Nanobody variants against the antitoxin SocA-like Panacea domain-containing protein

Target, a bacterial antitoxin SocA-like Panacea domain-containing protein: MEKINSYDYKATDIANWFLCHIDRDAGDSITHLKLQKLLYYAQAWCIVLSGKSLFEDDFEAWSHGPVLPGIYHDYKHFGFEALPSCDCINNIEEEVENILDEVRRVYGEKSAKYLEELTHHEAPWIEARNGLPLEVRCSNIISKENMLRFYSEMLQENEG

Starting nanobody, numbered sequentially rather than by an antibody scheme: QLQLVESGGGLVQPGGSLRLSCAASGFTFSKAYMAWVRQPHGKGLEYIATIGYSSGNSWYSDSVKGRFTISRDNAKNTLYLQMNSLKPEDTAMYYCARLDLSSSHRLGAYKGQGTQVTVSS

Folding the sequences together gives this model.
Amino acid sequence: MEKINSYDYKATDIANWFLCHIDRDAGDSITHLKLQKLLYYAQAWCIVLSGKSLFEDDFEAWSHGPVLPGIYHDYKHFGFEALPSCDCINNIEEEVENILDEVRRVYGEKSAKYLEELTHHEAPWIEARNGLPLEVRCSNIISKENMLRFYSEMLQENEG
Amino acid sequence: QLQLVESGGGLVQPGGSLRLSCAASGFTFSKAYMAWVRQPHGKGLEYIATIGYSSGNSWYSDSVKGRFTISRDNAKNTLYLQMNSLKPEDTAMYYCARLDLSSSHRLGAYKGQGTQVTVSS
């Protein structure tokens, strides 16, 4: 398997994209936990669809699902509150932005708890936990290769 | 309406080569993520290669890496798979697929009818 190369985005650039593109006028919001899950699925689908990860940073298999520790540090003081909006600086190339749009469309209306439970039933997080009980903390890495393998499985029939 | 039509399959000896083509219509091909998948008889789908539309961004499964090359011609709305050093285990129905992220959190795909590749002495 070829090494999974990365785009040069910072994880914060992608985080800010989501914070800027949520429809707050419709009542949508993003909490810290939800942002982490959106980032996780954005990374996974970028790898599968474009062949490159968004950023070099690795997700860790925490009890509440995949987490980027650097993003956790930046946002942990908000607790469970909705995160504020930010400036919409778009330096993301069109192919990647289309992936982010699809992730927002599919996952963005789901609750953080729903997304947490979803990751708990998927091999990348499960395998990184390596049999640890849910309540046990760890910093085990969720490998990009496992993300590619799991999310590239095709499970649907054609839809015209 | 969306259509994907694969061609170029056939019977080939081990060590041989084939080039598959996929004619696409009914969607903006130049902005679509595309893939080749295969299904050996009686087995599940195997995801073998993908390509983004900005070219140069592709990946391959370990089973085909170094032997197969995915490419696309956006001006002709055509996806290609160059298959070299073919082995009997490459025998399968080969499908061209447009990739989507489905609402069920799975890799969604519209695939064509397929083209059969048989590698046999």

All structures and binding effects here are computed predictions that only experiments could confirm.

Trial 1. Problem: The binder's Asn57 hydrogen-bonds to target Tyr7 and rests against Lys52. What does Asn57→Asp do to the starting design, the first parent? Solution: The modelled interface deteriorates, and the parent stays. The variant cannot be placed reliably on the target, so no contacts explain why a carboxylate fares worse here than the neutral amide.

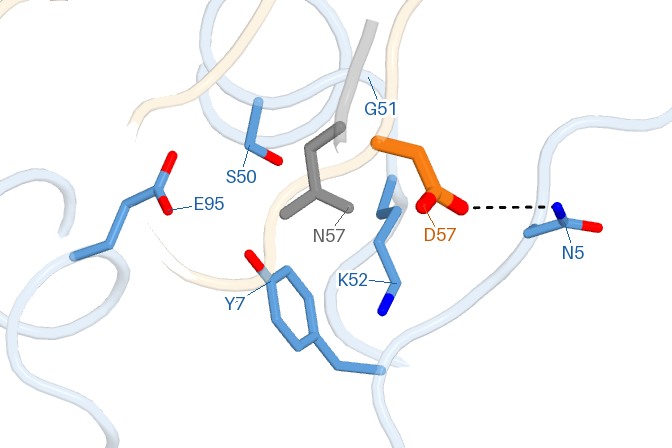
Asn57→Asp, with the old side chain in gray, the new one in orange, and target residues including Asn5, Tyr7 and Lys52 in blue. Each close-up shows one of several predicted models, with close polar atoms joined by dashes; the discussion ignores those that don't recur across predictions.

Trial 2. Problem: Binder Ala109 only grazes the target's Gln156, Glu157 and Asn158. How does Ala109→His fare? Solution: The change is predicted to weaken binding and is dropped. No dependable binding geometry emerges. An imidazole ring may be too bulky beside this stretch of the target, but there are no contacts to test that idea against.

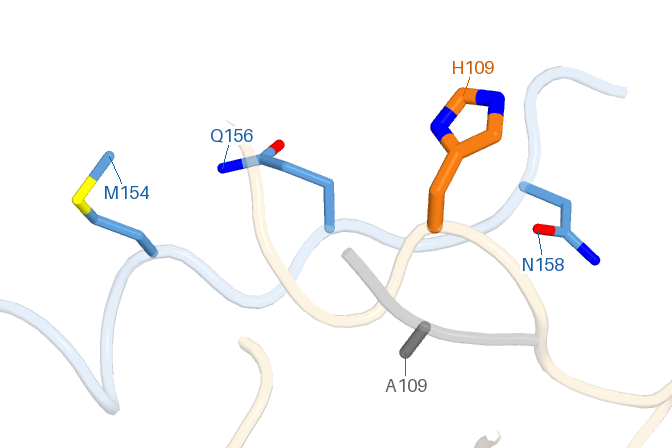
Ala109→His beside target Met154, Gln156 and Asn158.

Trial 3. Problem: The binder's Trp59 hydrogen-bonds to the backbone of target Val48 and lies against the helix residues Leu148 and Ser152. What follows from Trp59→Leu? Solution: The modelled interface improves greatly, and this variant becomes the parent. Leu59 gives up the hydrogen bond and Ser152, keeps Leu148, and reaches target Glu2 and Gly51. Elsewhere, binder His105 parts from target Lys110. A compact, branched hydrocarbon probably fits this site better than the broad indole, enough to outweigh those losses.

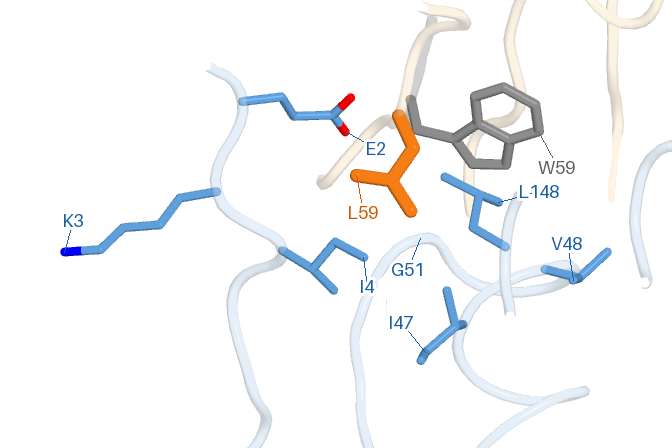
Trp59→Leu among target residues including Glu2, Val48, Gly51 and Leu148.

Trial 4. Problem: Binder Leu59 now touches target Glu2, Gly51 and Leu148. What happens with Leu59→Tyr? Solution: Binding is predicted to weaken sharply, so leucine stays. Tyr59 retains only the contact with Leu148. Since both tyrosine and tryptophan trail leucine, a rigid aromatic ring seems to be a poor shape for this spot.

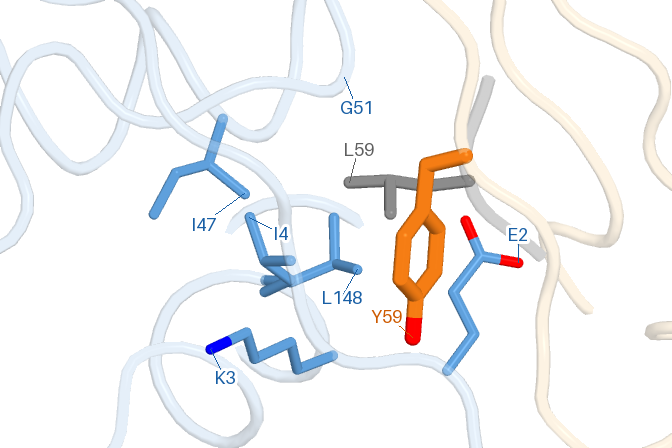
Leu59→Tyr with target Glu2, Ile4, Ile47, Gly51 and Leu148.

Trial 5. Problem: In the parent carrying Leu59, binder Asn57 leans on target Lys52 and has no hydrogen bond to Tyr7. What does Asn57→Asp do in this setting? Solution: It is predicted to strengthen binding, and Asp57 joins Leu59 in the new parent. The aspartate stays against Lys52, hydrogen-bonds to target Asn5, and forms a backbone-to-backbone hydrogen bond with target Ser50. A negative charge plausibly suits the neighboring lysine. Yet the same change fares worse alongside Trp59, so its benefit appears to depend on position 59.

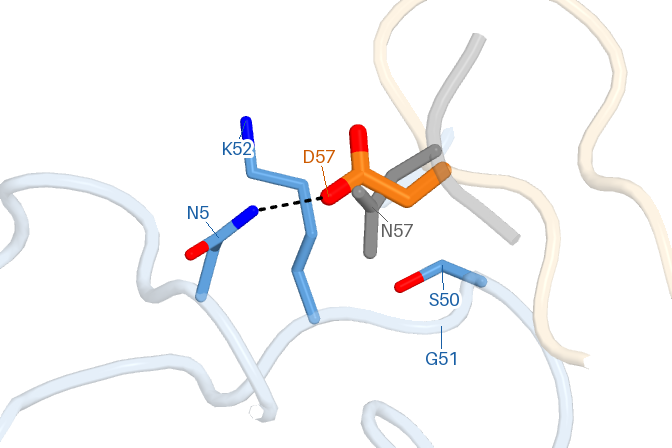
Asn57→Asp near target Asn5, Ser50, Gly51 and Lys52.

Trial 6. Problem: Binder Tyr53 sits on a target helix, touching Glu95, hydrogen-bonding to it through the binder's backbone, and making another hydrogen bond to Asn98. What is the effect of Tyr53→Leu? Solution: The modelled interface deteriorates severely, and Tyr53 is kept. The prediction settles on no trustworthy complex. Leucine has neither a flat ring nor a hydroxyl, and may be a poor partner for this polar part of the helix.

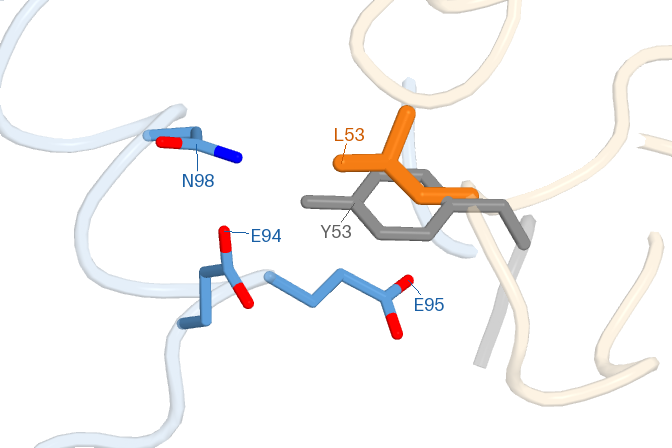
Tyr53→Leu next to target Glu94, Glu95 and Asn98.

Trial 7. Problem: The backbone of binder Gly56 hydrogen-bonds to target Glu95. How does Gly56→Asn compare with the parent? Solution: This change is predicted to weaken binding and is set aside. Asn56 makes no consistent contact with the target. Glycine allows backbone angles that most residues resist, and that freedom may help the loop turn toward Glu95.

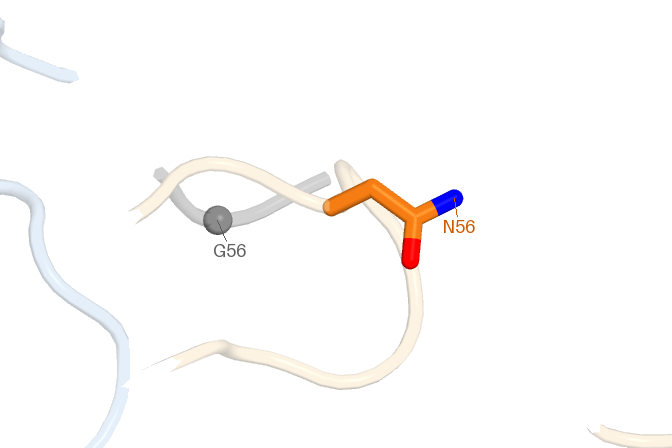
Gly56→Asn, with the old binder laid onto the new pose and no target residue near enough to draw.

Trial 8. Problem: Binder Tyr33 nestles against target Leu49, Glu95 and Ile99, and hydrogen-bonds to the Glu95 backbone. What comes of Tyr33→Phe, which removes the hydroxyl? Solution: The modelled interface deteriorates markedly, leaving the parent in place. Phe33 touches the same three residues and adds target Ser50, but the hydrogen bond is gone. Because the ring contacts survive, the hydroxyl's bond to the helix backbone is the likely missing piece.

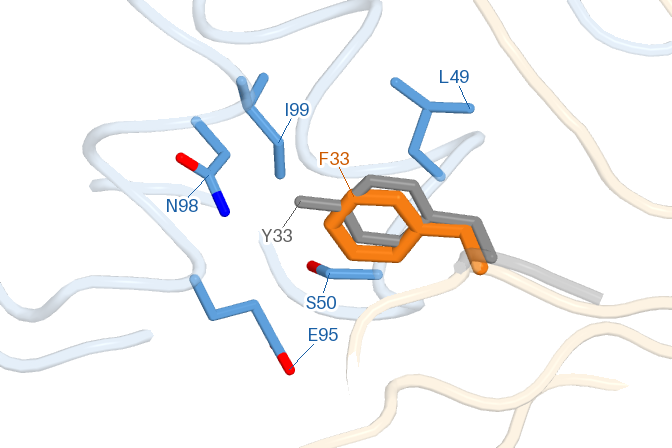
Tyr33→Phe with target Leu49, Ser50, Glu95 and Ile99.

Trial 9. Problem: With Asp57 in the parent, binder Leu59 still contacts target Glu2, Gly51 and Leu148. How does Leu59→Tyr fare here? Solution: It is again predicted to weaken binding greatly and is not carried forward. Tyr59 holds Glu2 and Leu148 but misses Gly51, while binder Tyr110 loses target Gly160. Leucine is thus preferred with either residue at 57, perhaps because it can tuck against Gly51, which neither aromatic residue does.

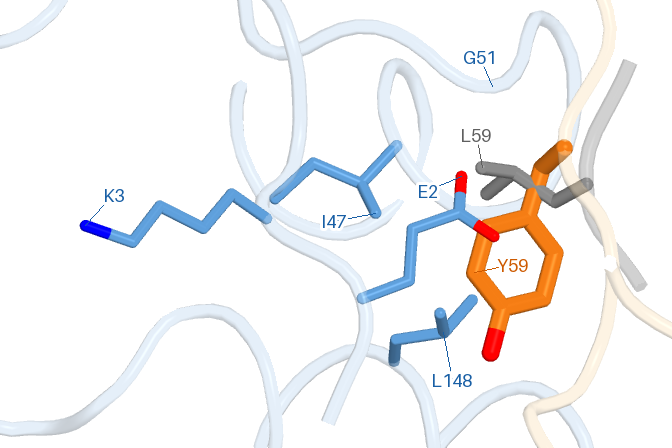
Leu59→Tyr beside target Glu2, Ile47, Gly51 and Leu148.

Trial 10. Problem: The binder's Leu99 makes a hydrophobic contact with the target's Leu49. What does Leu99→Phe bring? Solution: The modelled interface deteriorates substantially, so Leu99 remains. Phe99 keeps Leu49 and adds target Val48 and Leu155. However, binder Leu101 loses target Val103, and binder His105 loses target Val106 and Tyr107. The larger ring probably gains its local contacts by nudging the rest of its loop away from the target helix.

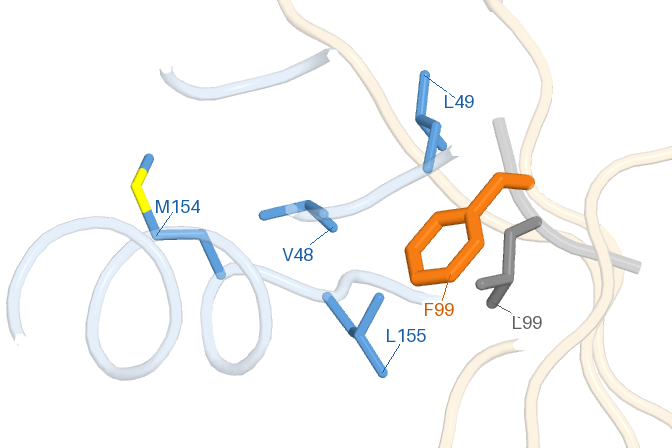
Leu99→Phe among target Val48, Leu49, Met154 and Leu155.

Trial 11. Problem: Binder Tyr33 bridges target Leu49, Glu95 and Ile99, with its hydrogen bond to the Glu95 backbone. What results from Tyr33→Ile? Solution: Binding is predicted to weaken steeply, and the parent stands. No reliable bound arrangement is found, so the reason is uncertain. Isoleucine is shorter and wholly nonpolar, and presumably replaces neither the ring's reach nor the hydrogen bond.

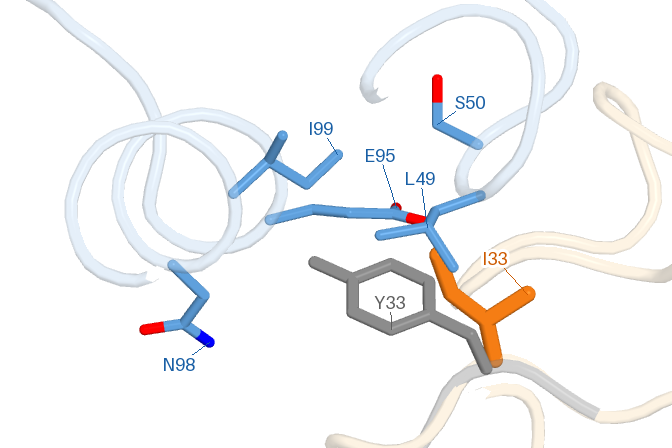
Tyr33→Ile laid onto the parent's pose, near target Leu49, Glu95 and Ile99.

Trial 12. Problem: Binder Leu107 fits against Trp45, Val48 and Ser152, all in target helices. How does the design respond to Leu107→Phe? Solution: The modelled interface deteriorates greatly, and the change is discarded. Phe107 keeps Trp45 and picks up target Leu49, but leaves Val48 and Ser152. Binder His105 gains a hydrogen bond from its backbone to target Tyr107 while losing target Val106. The ring seems unable to sit where leucine does, so extra hydrophobic bulk does not help.

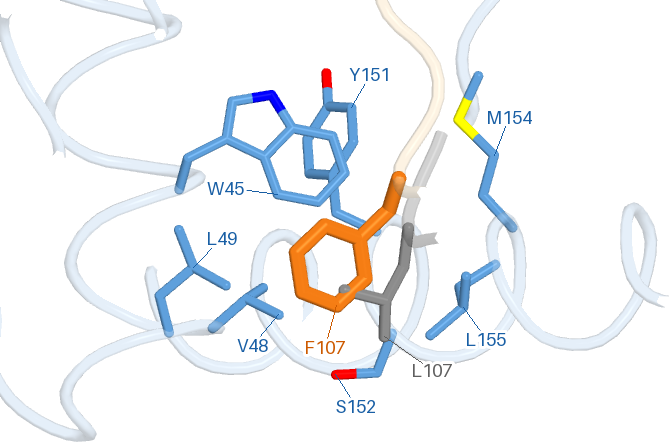
Leu107→Phe with target Trp45, Val48, Leu49 and Ser152.

Trial 13. Problem: Binder Tyr53 rests on target Glu95, hydrogen-bonds to it through its own backbone, and also bonds to Asn98. What does Tyr53→Pro do? Solution: It is predicted to weaken binding severely, so tyrosine is retained. The variant's position on the target is left unresolved. Proline lacks a backbone amide hydrogen, restricts the loop's shape and has no polar side chain, any of which could undo these contacts.

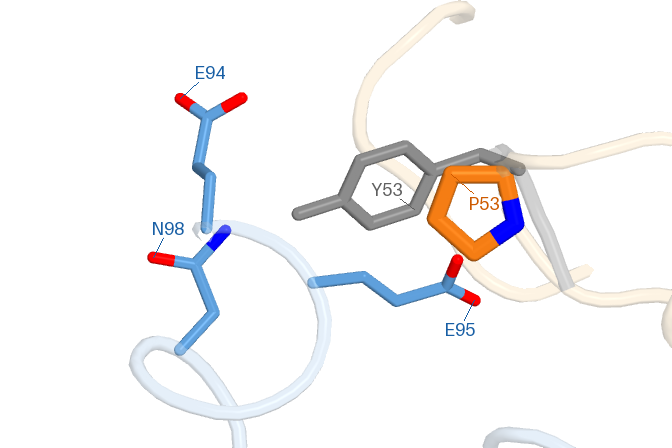
Tyr53→Pro laid onto the parent's pose, beside target Glu94, Glu95 and Asn98.

Trial 14. Problem: Binder Tyr33 meets the hydrophobic Leu49 and Ile99 of the target as well as the acidic Glu95, whose backbone it hydrogen-bonds. What about Tyr33→Arg? Solution: The modelled interface deteriorates sharply, and Tyr33 stays. Arg33 keeps Leu49 and forms a salt bridge with target Glu102, but abandons Glu95 and Ile99. Binder Ser54 also loses its backbone hydrogen bond to Glu95, and binder Leu99 separates from Leu49. One new charge pair apparently cannot replace tyrosine's combination of ring and hydroxyl.

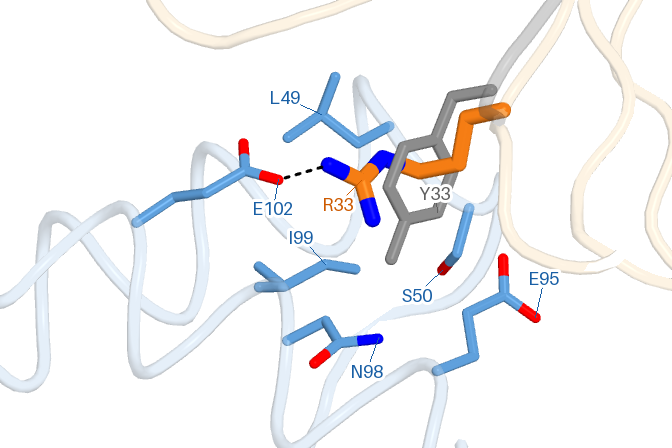
Tyr33→Arg among target Leu49, Glu95, Ile99 and Glu102.

Trial 15. Problem: Binder Arg106 lies against Leu155 in a target strand. What is the effect of Arg106→Lys, which keeps the positive charge? Solution: The change is predicted to strengthen binding and is carried forward. Lys106 contacts target Met154 and Gln156 instead. Elsewhere, binder Thr50 gains a hydrogen bond to the target's Val48 backbone, binder Leu59 reaches target Ile47, and binder Asp62 forms a salt bridge with target Arg149, though binder His105 loses target Val106. Lysine's smaller tip may let the whole nanobody settle more snugly.

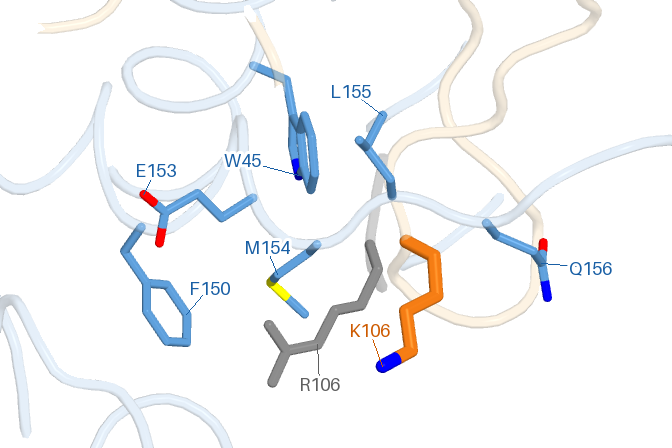
Arg106→Lys near target Trp45, Met154, Leu155 and Gln156.

The best design overall carries Asn57→Asp + Trp59→Leu + Arg106→Lys. Its modelled interface improves greatly on the start and is predicted with confidence.

Final nanobody: QLQLVESGGGLVQPGGSLRLSCAASGFTFSKAYMAWVRQPHGKGLEYIATIGYSSGDSLYSDSVKGRFTISRDNAKNTLYLQMNSLKPEDTAMYYCARLDLSSSHKLGAYKGQGTQVTVSS

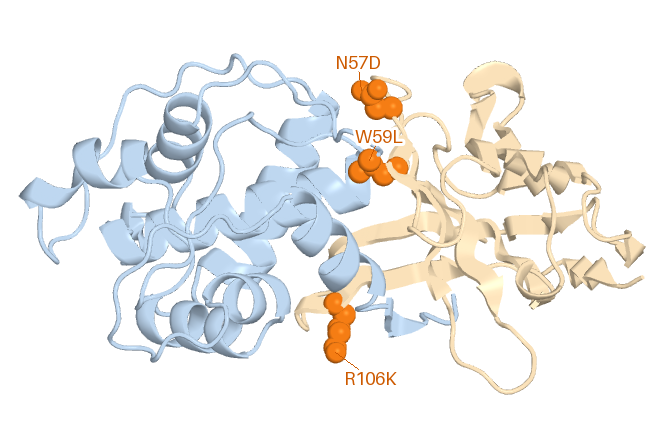
The whole final complex, with the target in pale blue, the binder in pale orange, and the side chains that differ from the start as orange spheres.

What does this target want from a binder? Along the target helix bearing Glu95, Asn98 and Ile99, the predictions favor tyrosines at binder positions 33 and 53, where packing combines with hydrogen bonding, and a flexible glycine at 56. Against the target's hydrophobic Trp45, Val48, Leu49 and Leu148, they favor leucines at binder positions 59, 99 and 107.

Once Leu59 is present, aspartate is preferred at binder position 57, and it forms a salt bridge with target Lys52 in the final model. Lysine is preferred to arginine at 106 and alanine to histidine at 109, in a stretch where binder Leu107 and Ala109 make backbone-to-backbone hydrogen bonds with target Met154, Gln156 and Asn158.

The predictions disfavor aromatic rings at those three leucine positions, removal of the Tyr33 hydroxyl, leucine or proline at 53, and changes that buy a local contact at the expense of the binder's hold on the target helices.